The target was a GntR family transcriptional regulator from Bacillota.

Target sequence: MEEQRVGSFRFLIDFSQPLYEQILNQVRSSIAKGEIEMGSKMPSVRDLAQELRMNPNTVMRAYQELERDGLTEKRRGLGTYVTSSSERIASFREQLAMTYIDQFLGQMSSLGLSWEDVQQYIRNRQDGDHEEGGEKA

Starting antibody Fv, numbered sequentially along its heavy (H:) and light (L:) chains: VH: QVQLQETGGGLVQPGASMKLSCKASGFTSTQALIYWVRQRPGQGLEWVAWIFENVPMGDYNDKVKGRATITRDTSSNTAYLQMSSLTSEDTAVYYCARMDWNSDYWGQGTTVTVSS VL: DIVLTQTPLTLPVSPGQRATISCRASQSLTDDEDNLLQWYQQKPGQPPKLLVYWGDELASGVPARFSGSGSGTDFTLTIHPVEPEDFATYFCQQIGADGFTFGGGTKLEIK

Structure prediction before any mutation:
């Protein structure tokens, strides 16, 4: 893992693993957490590709996905900018949460667990942090 | 030393399928992409399809979309181009090329001839 | 789709002189001052070789007599002075999100 700084972004990169997903997920996280100022300019394709030693098409595809997320906006000829909309960032968080829930439930289903089974496991984890009074059925 | 080697060319009948291979060796990174470029006799260069070396993501020229499939095998550092419904317009030298952040590298090409 | 138009199709030139090859794109290849255009040299029976990337950066081992310039829709490869080994076909290539379109080529010939 190597720390790389490009513009306002800091990346922890494992160059032995695919860069596309690392860049995409770390940018998503930085924007969603407010670590990158809304409305700020993303690094140019050239700058990011050179600093991270990645194919320019990899950068362009990552930027396209960020735009599809609603986290960035392409301004023709001027580059890519982080959205100024807190509503879009909130919408992205909701969509990502639903995606993770769908993936989680898919994995549970492949283990033979019903929705009710999964709900019970989740309740057991919550109750495990705090003892509730009396026996429950 | 670095090398890209295409294999799988040859003579094929119209309507048949082909599968070309591009093996990358000696490179210190898998962060590039592999793309196929063909050159018909006496003509220029035409990109066919591309794929990332280490992510199952790629795309196709509209001229081959629907009858081409590009895949990769990360364990062998090999990319594959499969095309079906071949016509005489597919007769060409097929190059694979590896595009990185500051360079590209090309194989020597493999010839596909589609004849009746 | 992006179309790249190269001119001239054939460029006769004498060794020692300047060669200028043009590539015009159907839409801008400049994004945030990044020029997403490359130049290649191809000799008969050989694969293409990269000469210039990002519009104006020389690839490793390419002699300084080659230079790339331009922005937007208009790009130029200049060879000065032309040497005997430079007689070949030259292609521009865009590296944008719409694939990897090549220009039609310019054949540099001895005059």

Nothing here was measured; all structures and effects on binding are predictions.

## Step 1: H:Tyr35 and L:Phe100

Scoring placed phenylalanine in place of H:Tyr35, with proline in place of L:Phe100, above the starting design in predicted binding. Neither residue at H:35 made steady contact with the target. L:Phe100 had rested against the target's Asn57 (target residues carry no prefix), and proline gave that up. However, H:Trp50 now packed against Asn57 and L:Ile95 against Pro56, which may have outweighed this and other losses at Pro18, Val45 and Arg46. This design became the reference, the best so far and the basis for further substitutions.

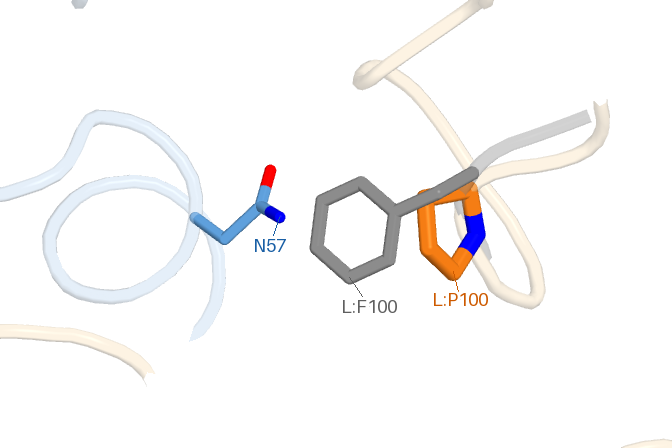
Proline in place of L:Phe100 near Asn57, with the old side chain gray, the new one orange and the target blue. These views use one predicted model apiece and draw its polar contacts as dashes; the description keeps to bonds found in a majority of the models.

## Step 2: H:Asp59 and L:Gly96

With glutamate in place of H:Asp59 and serine in place of L:Gly96, predicted binding appeared essentially unaffected. The longer acid kept the salt bridge to Arg61 and added packing against it, while serine only grazed Asn57 and Met60. The chemistry had changed little, and the reference stayed.

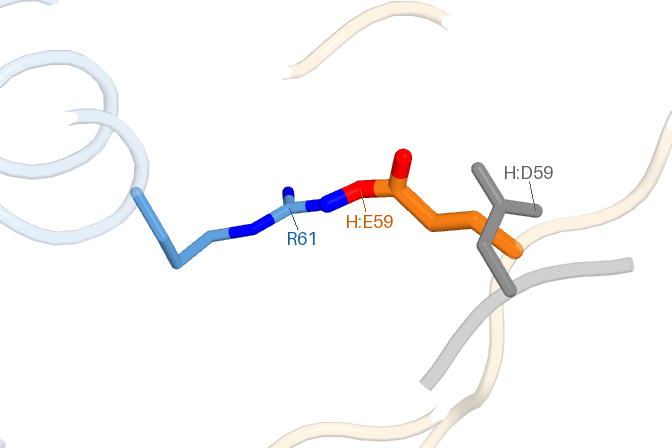
Glutamate in place of H:Asp59, beside Arg61.

## Step 3: H:Phe52 and L:Asp34

Against the reference, tyrosine in place of H:Phe52 and asparagine in place of L:Asp34 were predicted to make a far poorer binder. Tyrosine kept contact with Thr58 but traded Asn57 and Arg61 for Tyr20. Asparagine preserved the hydrogen bond to Ser44 but lost the one to the Arg46 backbone. Removing a negative charge beside that arginine may also have hurt. Neither substitution was kept.

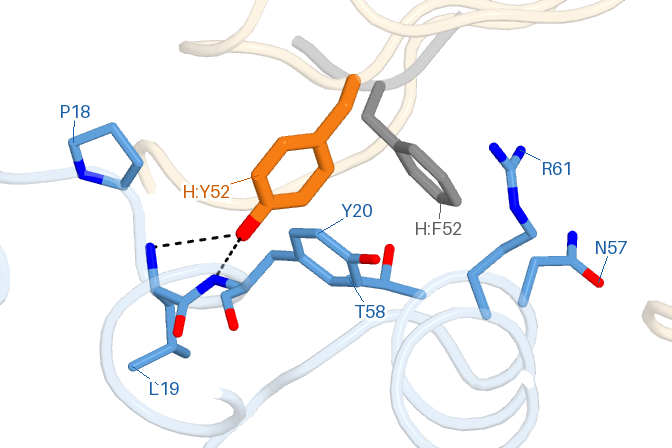
Tyrosine in place of H:Phe52, with Tyr20, Asn57, Thr58 and Arg61.

## Step 4: L:Asp31 and L:Leu36

For modelled binding, asparagine in place of L:Asp31 with valine in place of L:Leu36 was strongly detrimental. The neutral amide lost the salt bridge to Lys74, and the shorter valine lost a faint touch on Met60. Nearby, L:Asp32 left Leu78 and L:Asp34 lost its hydrogen bond to Ser44, suggesting a disturbance across this acidic loop, CDR-L1. The pair was dropped.

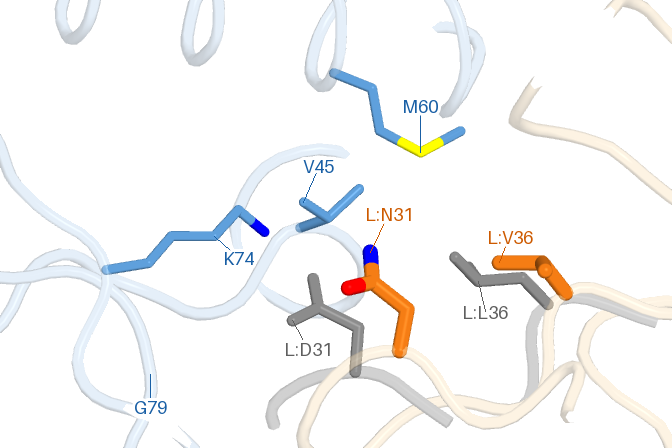
Asparagine in place of L:Asp31 and valine in place of L:Leu36, with Val45, Met60 and Lys74.

## Step 5: H:Leu33 and L:Asp56

Isoleucine in place of H:Leu33 and leucine in place of L:Asp56 greatly weakened predicted binding. Isoleucine sat against Asn55 just as leucine had, and L:Asp56 had only brushed Arg46, a touch its replacement lacked. Losing an acid near that arginine may have mattered, but the contacts did not explain so large a drop. The reference stood.

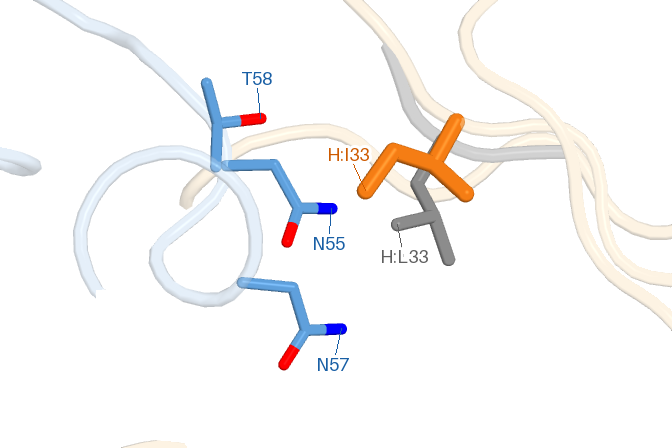
Isoleucine in place of H:Leu33, with Asn55, Asn57 and Thr58.

## Step 6: H:Gln31, H:Phe52 and H:Met57

As a result of asparagine in place of H:Gln31, histidine in place of H:Phe52 and leucine in place of H:Met57, computed affinity increased. Asparagine kept the packing and backbone hydrogen bond at Leu19 but lost the bond to Gln17. Histidine held on to Thr58 while releasing Asn57 and Arg61. Leucine lay against both Tyr20 and Arg61, where methionine had engaged only the arginine.

Elsewhere, H:Val55 regained Pro18, L:Leu36 settled against Met60, and the H:Gly58 backbone formed a hydrogen bond to Arg61. A better hydrophobic fit seemed a plausible cause, though no single substitution could take the credit. All three entered the new reference.

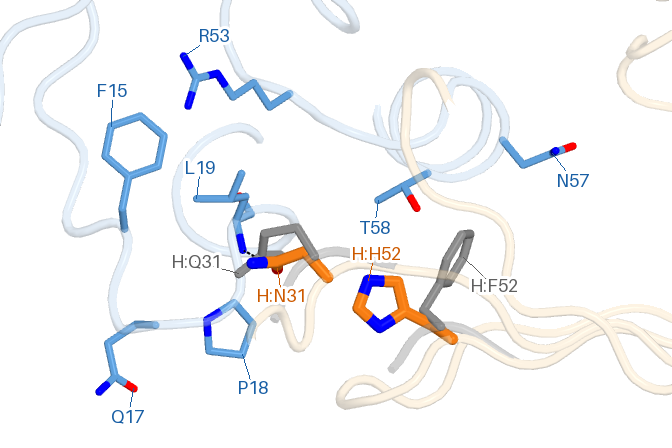
Asparagine in place of H:Gln31 and histidine in place of H:Phe52, with Gln17, Leu19, Asn57 and Thr58.

## Step 7: H:His52 and H:Leu57

The predictions placed aspartate in place of H:His52, with phenylalanine in place of H:Leu57, far below the reference. Aspartate added a hydrogen bond to Thr58, but phenylalanine lost Tyr20. H:Asn31 also lost its hydrogen bond to Leu19, H:Trp50 left Asn57, and H:Val55 left Pro18. One new polar contact apparently could not repay those losses, and the pair was discarded.

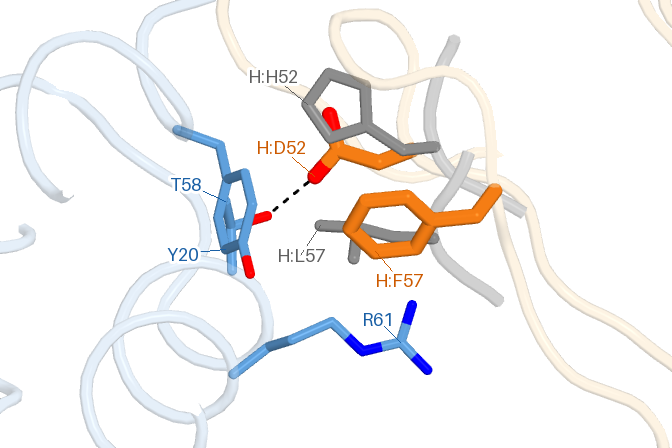
Phenylalanine in place of H:Leu57 and aspartate in place of H:His52, with Tyr20, Thr58 and Arg61.

## Step 8: H:Gly58 and L:Gly96

In the presence of leucine in place of H:Gly58 and asparagine in place of L:Gly96, modelled binding appeared about the same. Position H:58 still bonded to Arg61 through its backbone, which may explain why a side chain added little. Asparagine merely skimmed Met60. The reference kept both glycines.

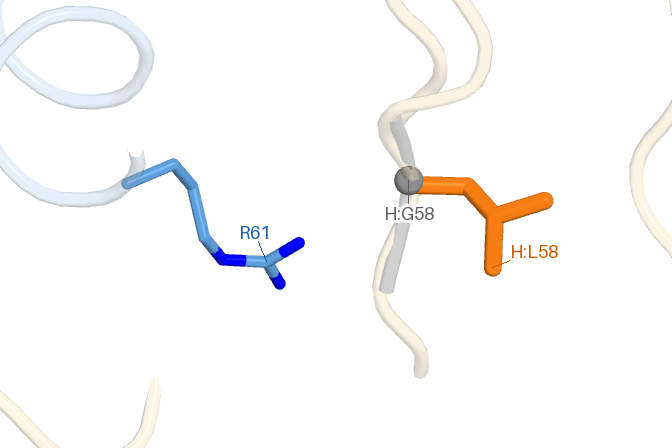
Leucine in place of H:Gly58, beside Arg61.

## Step 9: H:Val55 and H:Leu57

Isoleucine in place of H:Val55 and tryptophan in place of H:Leu57 were predicted to leave a poorer binder than the reference. Isoleucine kept Tyr20 but lost Pro18. Tryptophan reached Thr58 as well as Tyr20 and Arg61, yet H:Gly58 lost its hydrogen bond and H:Trp50 again left Asn57. The extra bulk may have pushed neighbours out of position. Neither was carried forward.

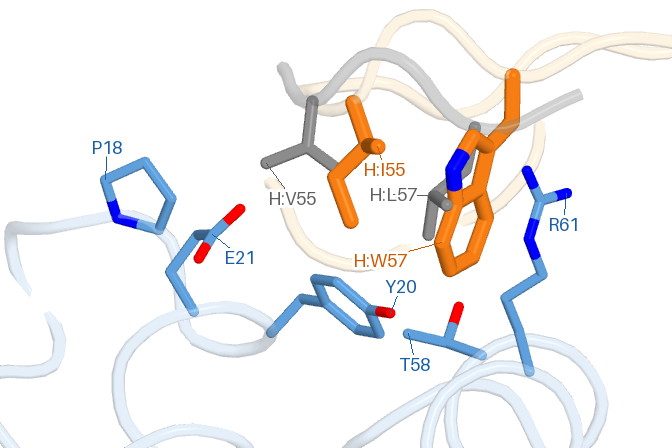
Tryptophan in place of H:Leu57 and isoleucine in place of H:Val55, with Pro18, Tyr20, Thr58 and Arg61.

## Step 10: L:Asp32, L:Leu36 and L:Trp54

Tyrosine in place of both L:Asp32 and L:Leu36, with arginine in place of L:Trp54, was highly detrimental to predicted binding. The variant could not be positioned reliably on the target, so its contacts were unknown.

In the reference, L:Asp32 had formed a salt bridge to Lys41, bonded to the Gly77 backbone and nestled against Ser44, Leu78 and Gly79. L:Leu36 had met Met60, and L:Trp54 had covered Val45, Arg46 and Pro56. Large rings may not have fitted, and arginine could have been repelled by Arg46. The reference was retained.

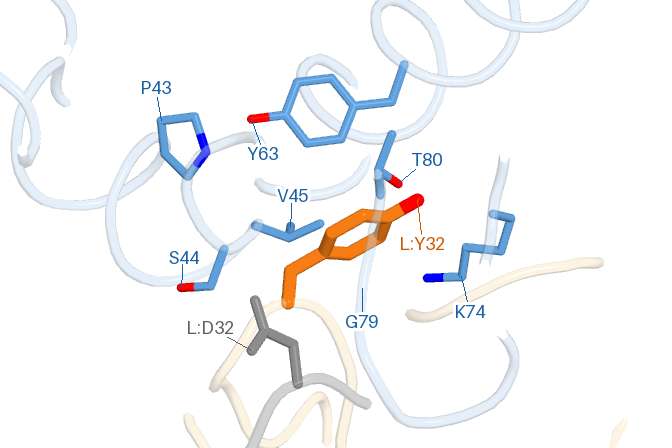
Tyrosine in place of L:Asp32, laid onto the earlier design's pose, with Ser44, Val45, Lys74 and Gly79.

## Step 11: H:Thr30 and H:Leu57

Isoleucine in place of both H:Thr30 and H:Leu57 strengthened predicted binding. Threonine had made no lasting contact, whereas H:Ile30 lay along Ser16, Gln17 and Pro18. H:Ile57 kept leucine's partners, Tyr20 and Arg61, while H:His52 eased away from Thr58. The new nonpolar surface against the target's loop was a likely source of the gain, although it was not tested alone. This design became the reference.

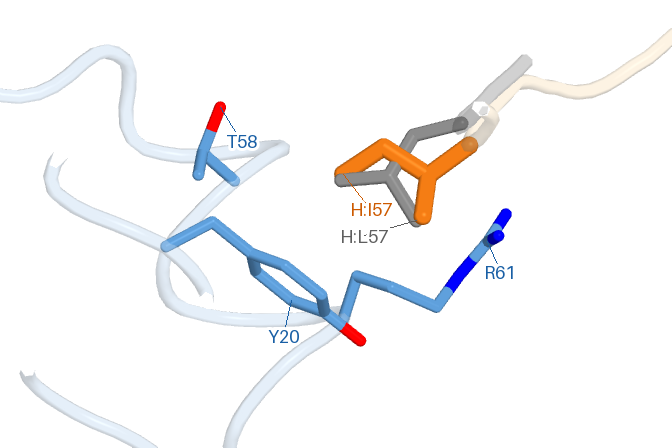
Isoleucine in place of H:Leu57, with Tyr20, Thr58 and Arg61.

## Step 12: H:His52 and H:Met99

With glutamate in place of H:His52 and tryptophan in place of H:Met99, computed affinity decreased sharply. Glutamate gained a hydrogen bond to Thr58 and a salt bridge to Arg61. Tryptophan kept the backbone bond to Asn55 and added packing there and on Pro56. However, H:Ile30 lost Pro18, H:Trp50 lost Asn57 and H:Val55 lost Tyr20. Those losses, or the cost of stripping water from a charged group, may have outweighed the gains. Both substitutions were dropped.

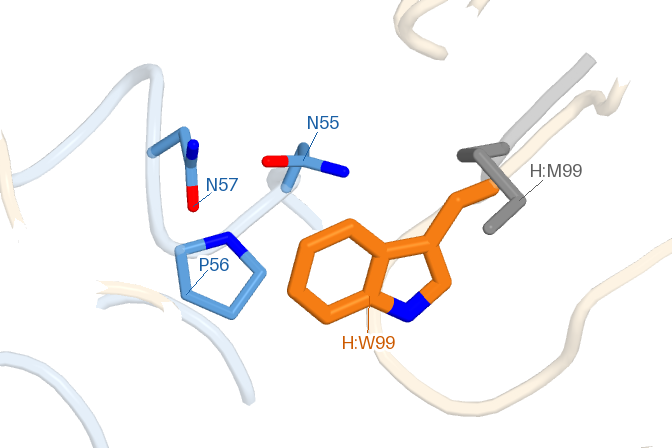
Tryptophan in place of H:Met99, with Asn55, Pro56 and Asn57.

## Step 13: H:Leu33, L:Tyr53 and L:Ile95

Glutamine in place of H:Leu33, with asparagine in place of both L:Tyr53 and L:Ile95, scored below the reference in predicted binding. H:Gln33 formed hydrogen bonds to Asn57 and Thr58, and L:Asn95 exchanged packing on Pro56 for bonds to Asn55 and Asn57. L:Asn53 lost tyrosine's light touch on Gln50. The binder also shifted, and H:Ile30 came away from Ser16, Gln17 and Pro18, perhaps costing more than the new bonds returned. The reference remained.

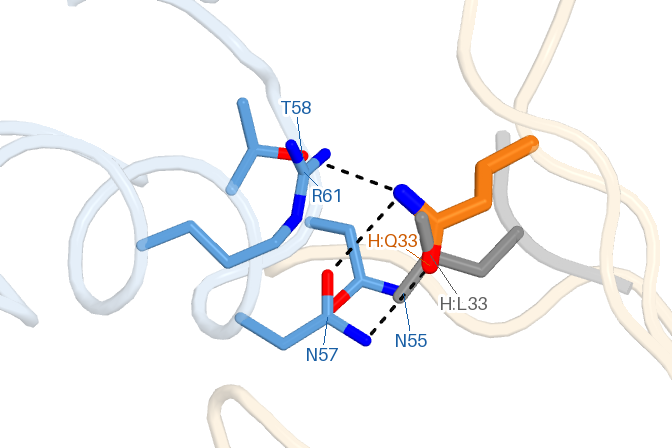
Glutamine in place of H:Leu33, with Asn55, Asn57, Thr58 and Arg61.

## Step 14: H:Asp100, L:Asp32 and L:Leu36

With leucine in place of H:Asp100, threonine in place of L:Asp32 and lysine in place of L:Leu36, modelled binding appeared diminished. H:Leu100 gained a backbone hydrogen bond to Asn55. Threonine kept the Gly77 bond and added one to Leu78, but lost aspartate's packing and reduced the Lys41 salt bridge to a hydrogen bond. Lysine scarcely reached Met60. All three made the binder more positive, probably a poor match for this basic surface, and none was kept.

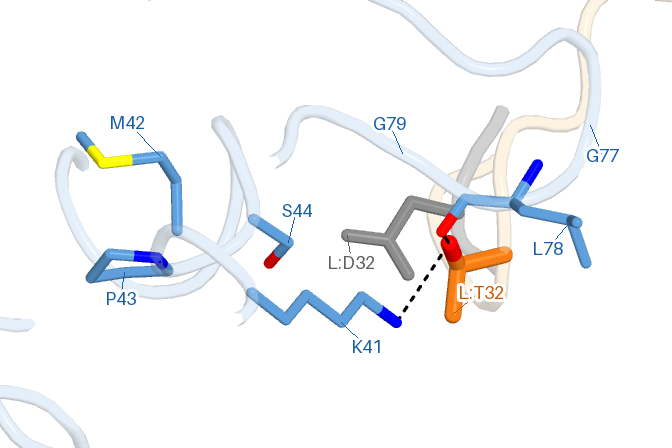
Threonine in place of L:Asp32, with Lys41, Ser44, Gly77, Leu78 and Gly79.

## What this target wants

The best design came from step 11 and was predicted to bind far better than the start. It carried H:Ile30, H:Asn31, H:Phe35, H:His52, H:Ile57 and L:Pro100.

Final sequence: VH: QVQLQETGGGLVQPGASMKLSCKASGFTSINALIFWVRQRPGQGLEWVAWIHENVPIGDYNDKVKGRATITRDTSSNTAYLQMSSLTSEDTAVYYCARMDWNSDYWGQGTTVTVSS VL: DIVLTQTPLTLPVSPGQRATISCRASQSLTDDEDNLLQWYQQKPGQPPKLLVYWGDELASGVPARFSGSGSGTDFTLTIHPVEPEDFATYFCQQIGADGPTFGGGTKLEIK

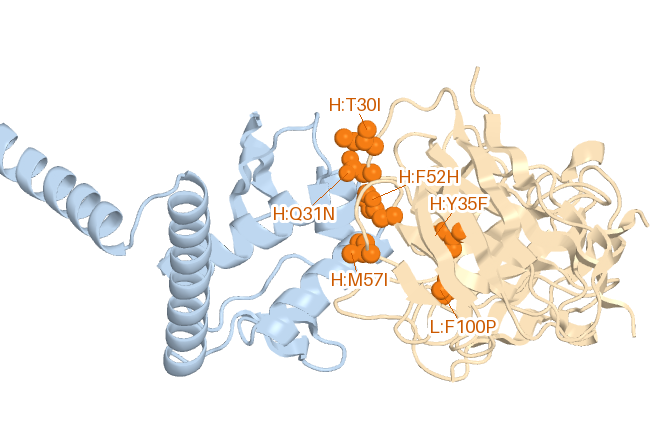
The final complex, with the target pale blue, the binder pale orange and side chains that differ from the start as orange spheres.

On the light chain, the predictions favored acids facing the target's basic residues: L:Asp31 at Lys74, L:Asp32 at Lys41, and L:Asp34, L:Asp56 and L:Glu57 around Arg46. Hydrophobic support came from L:Leu36 on Met60, L:Trp54 across Val45, Arg46 and Pro56, and L:Ile95 on Pro56.

On the heavy chain, they favored medium-sized aliphatic side chains, with H:Ile30, H:Val55 and H:Ile57 along the stretch from Ser16 to Tyr20, and H:Leu33 against Asn55 and Asn57. Aromatic packing came from H:Trp50 on Asn57 and H:Trp101 on Gln50, Arg53 and Met54, though neither was varied. The amide of H:Asn31 bonded to Leu19, and the backbones of H:Gly58 and H:Met99 to Arg61 and Asn55, respectively.

Every step combined substitutions, so lessons about single positions remain inferences. With that caution, the predictions argued against removing the light chain's interface aspartates, placing an acid at H:52 or an aromatic ring at H:57, and gaining hydrogen bonds at the expense of existing packing.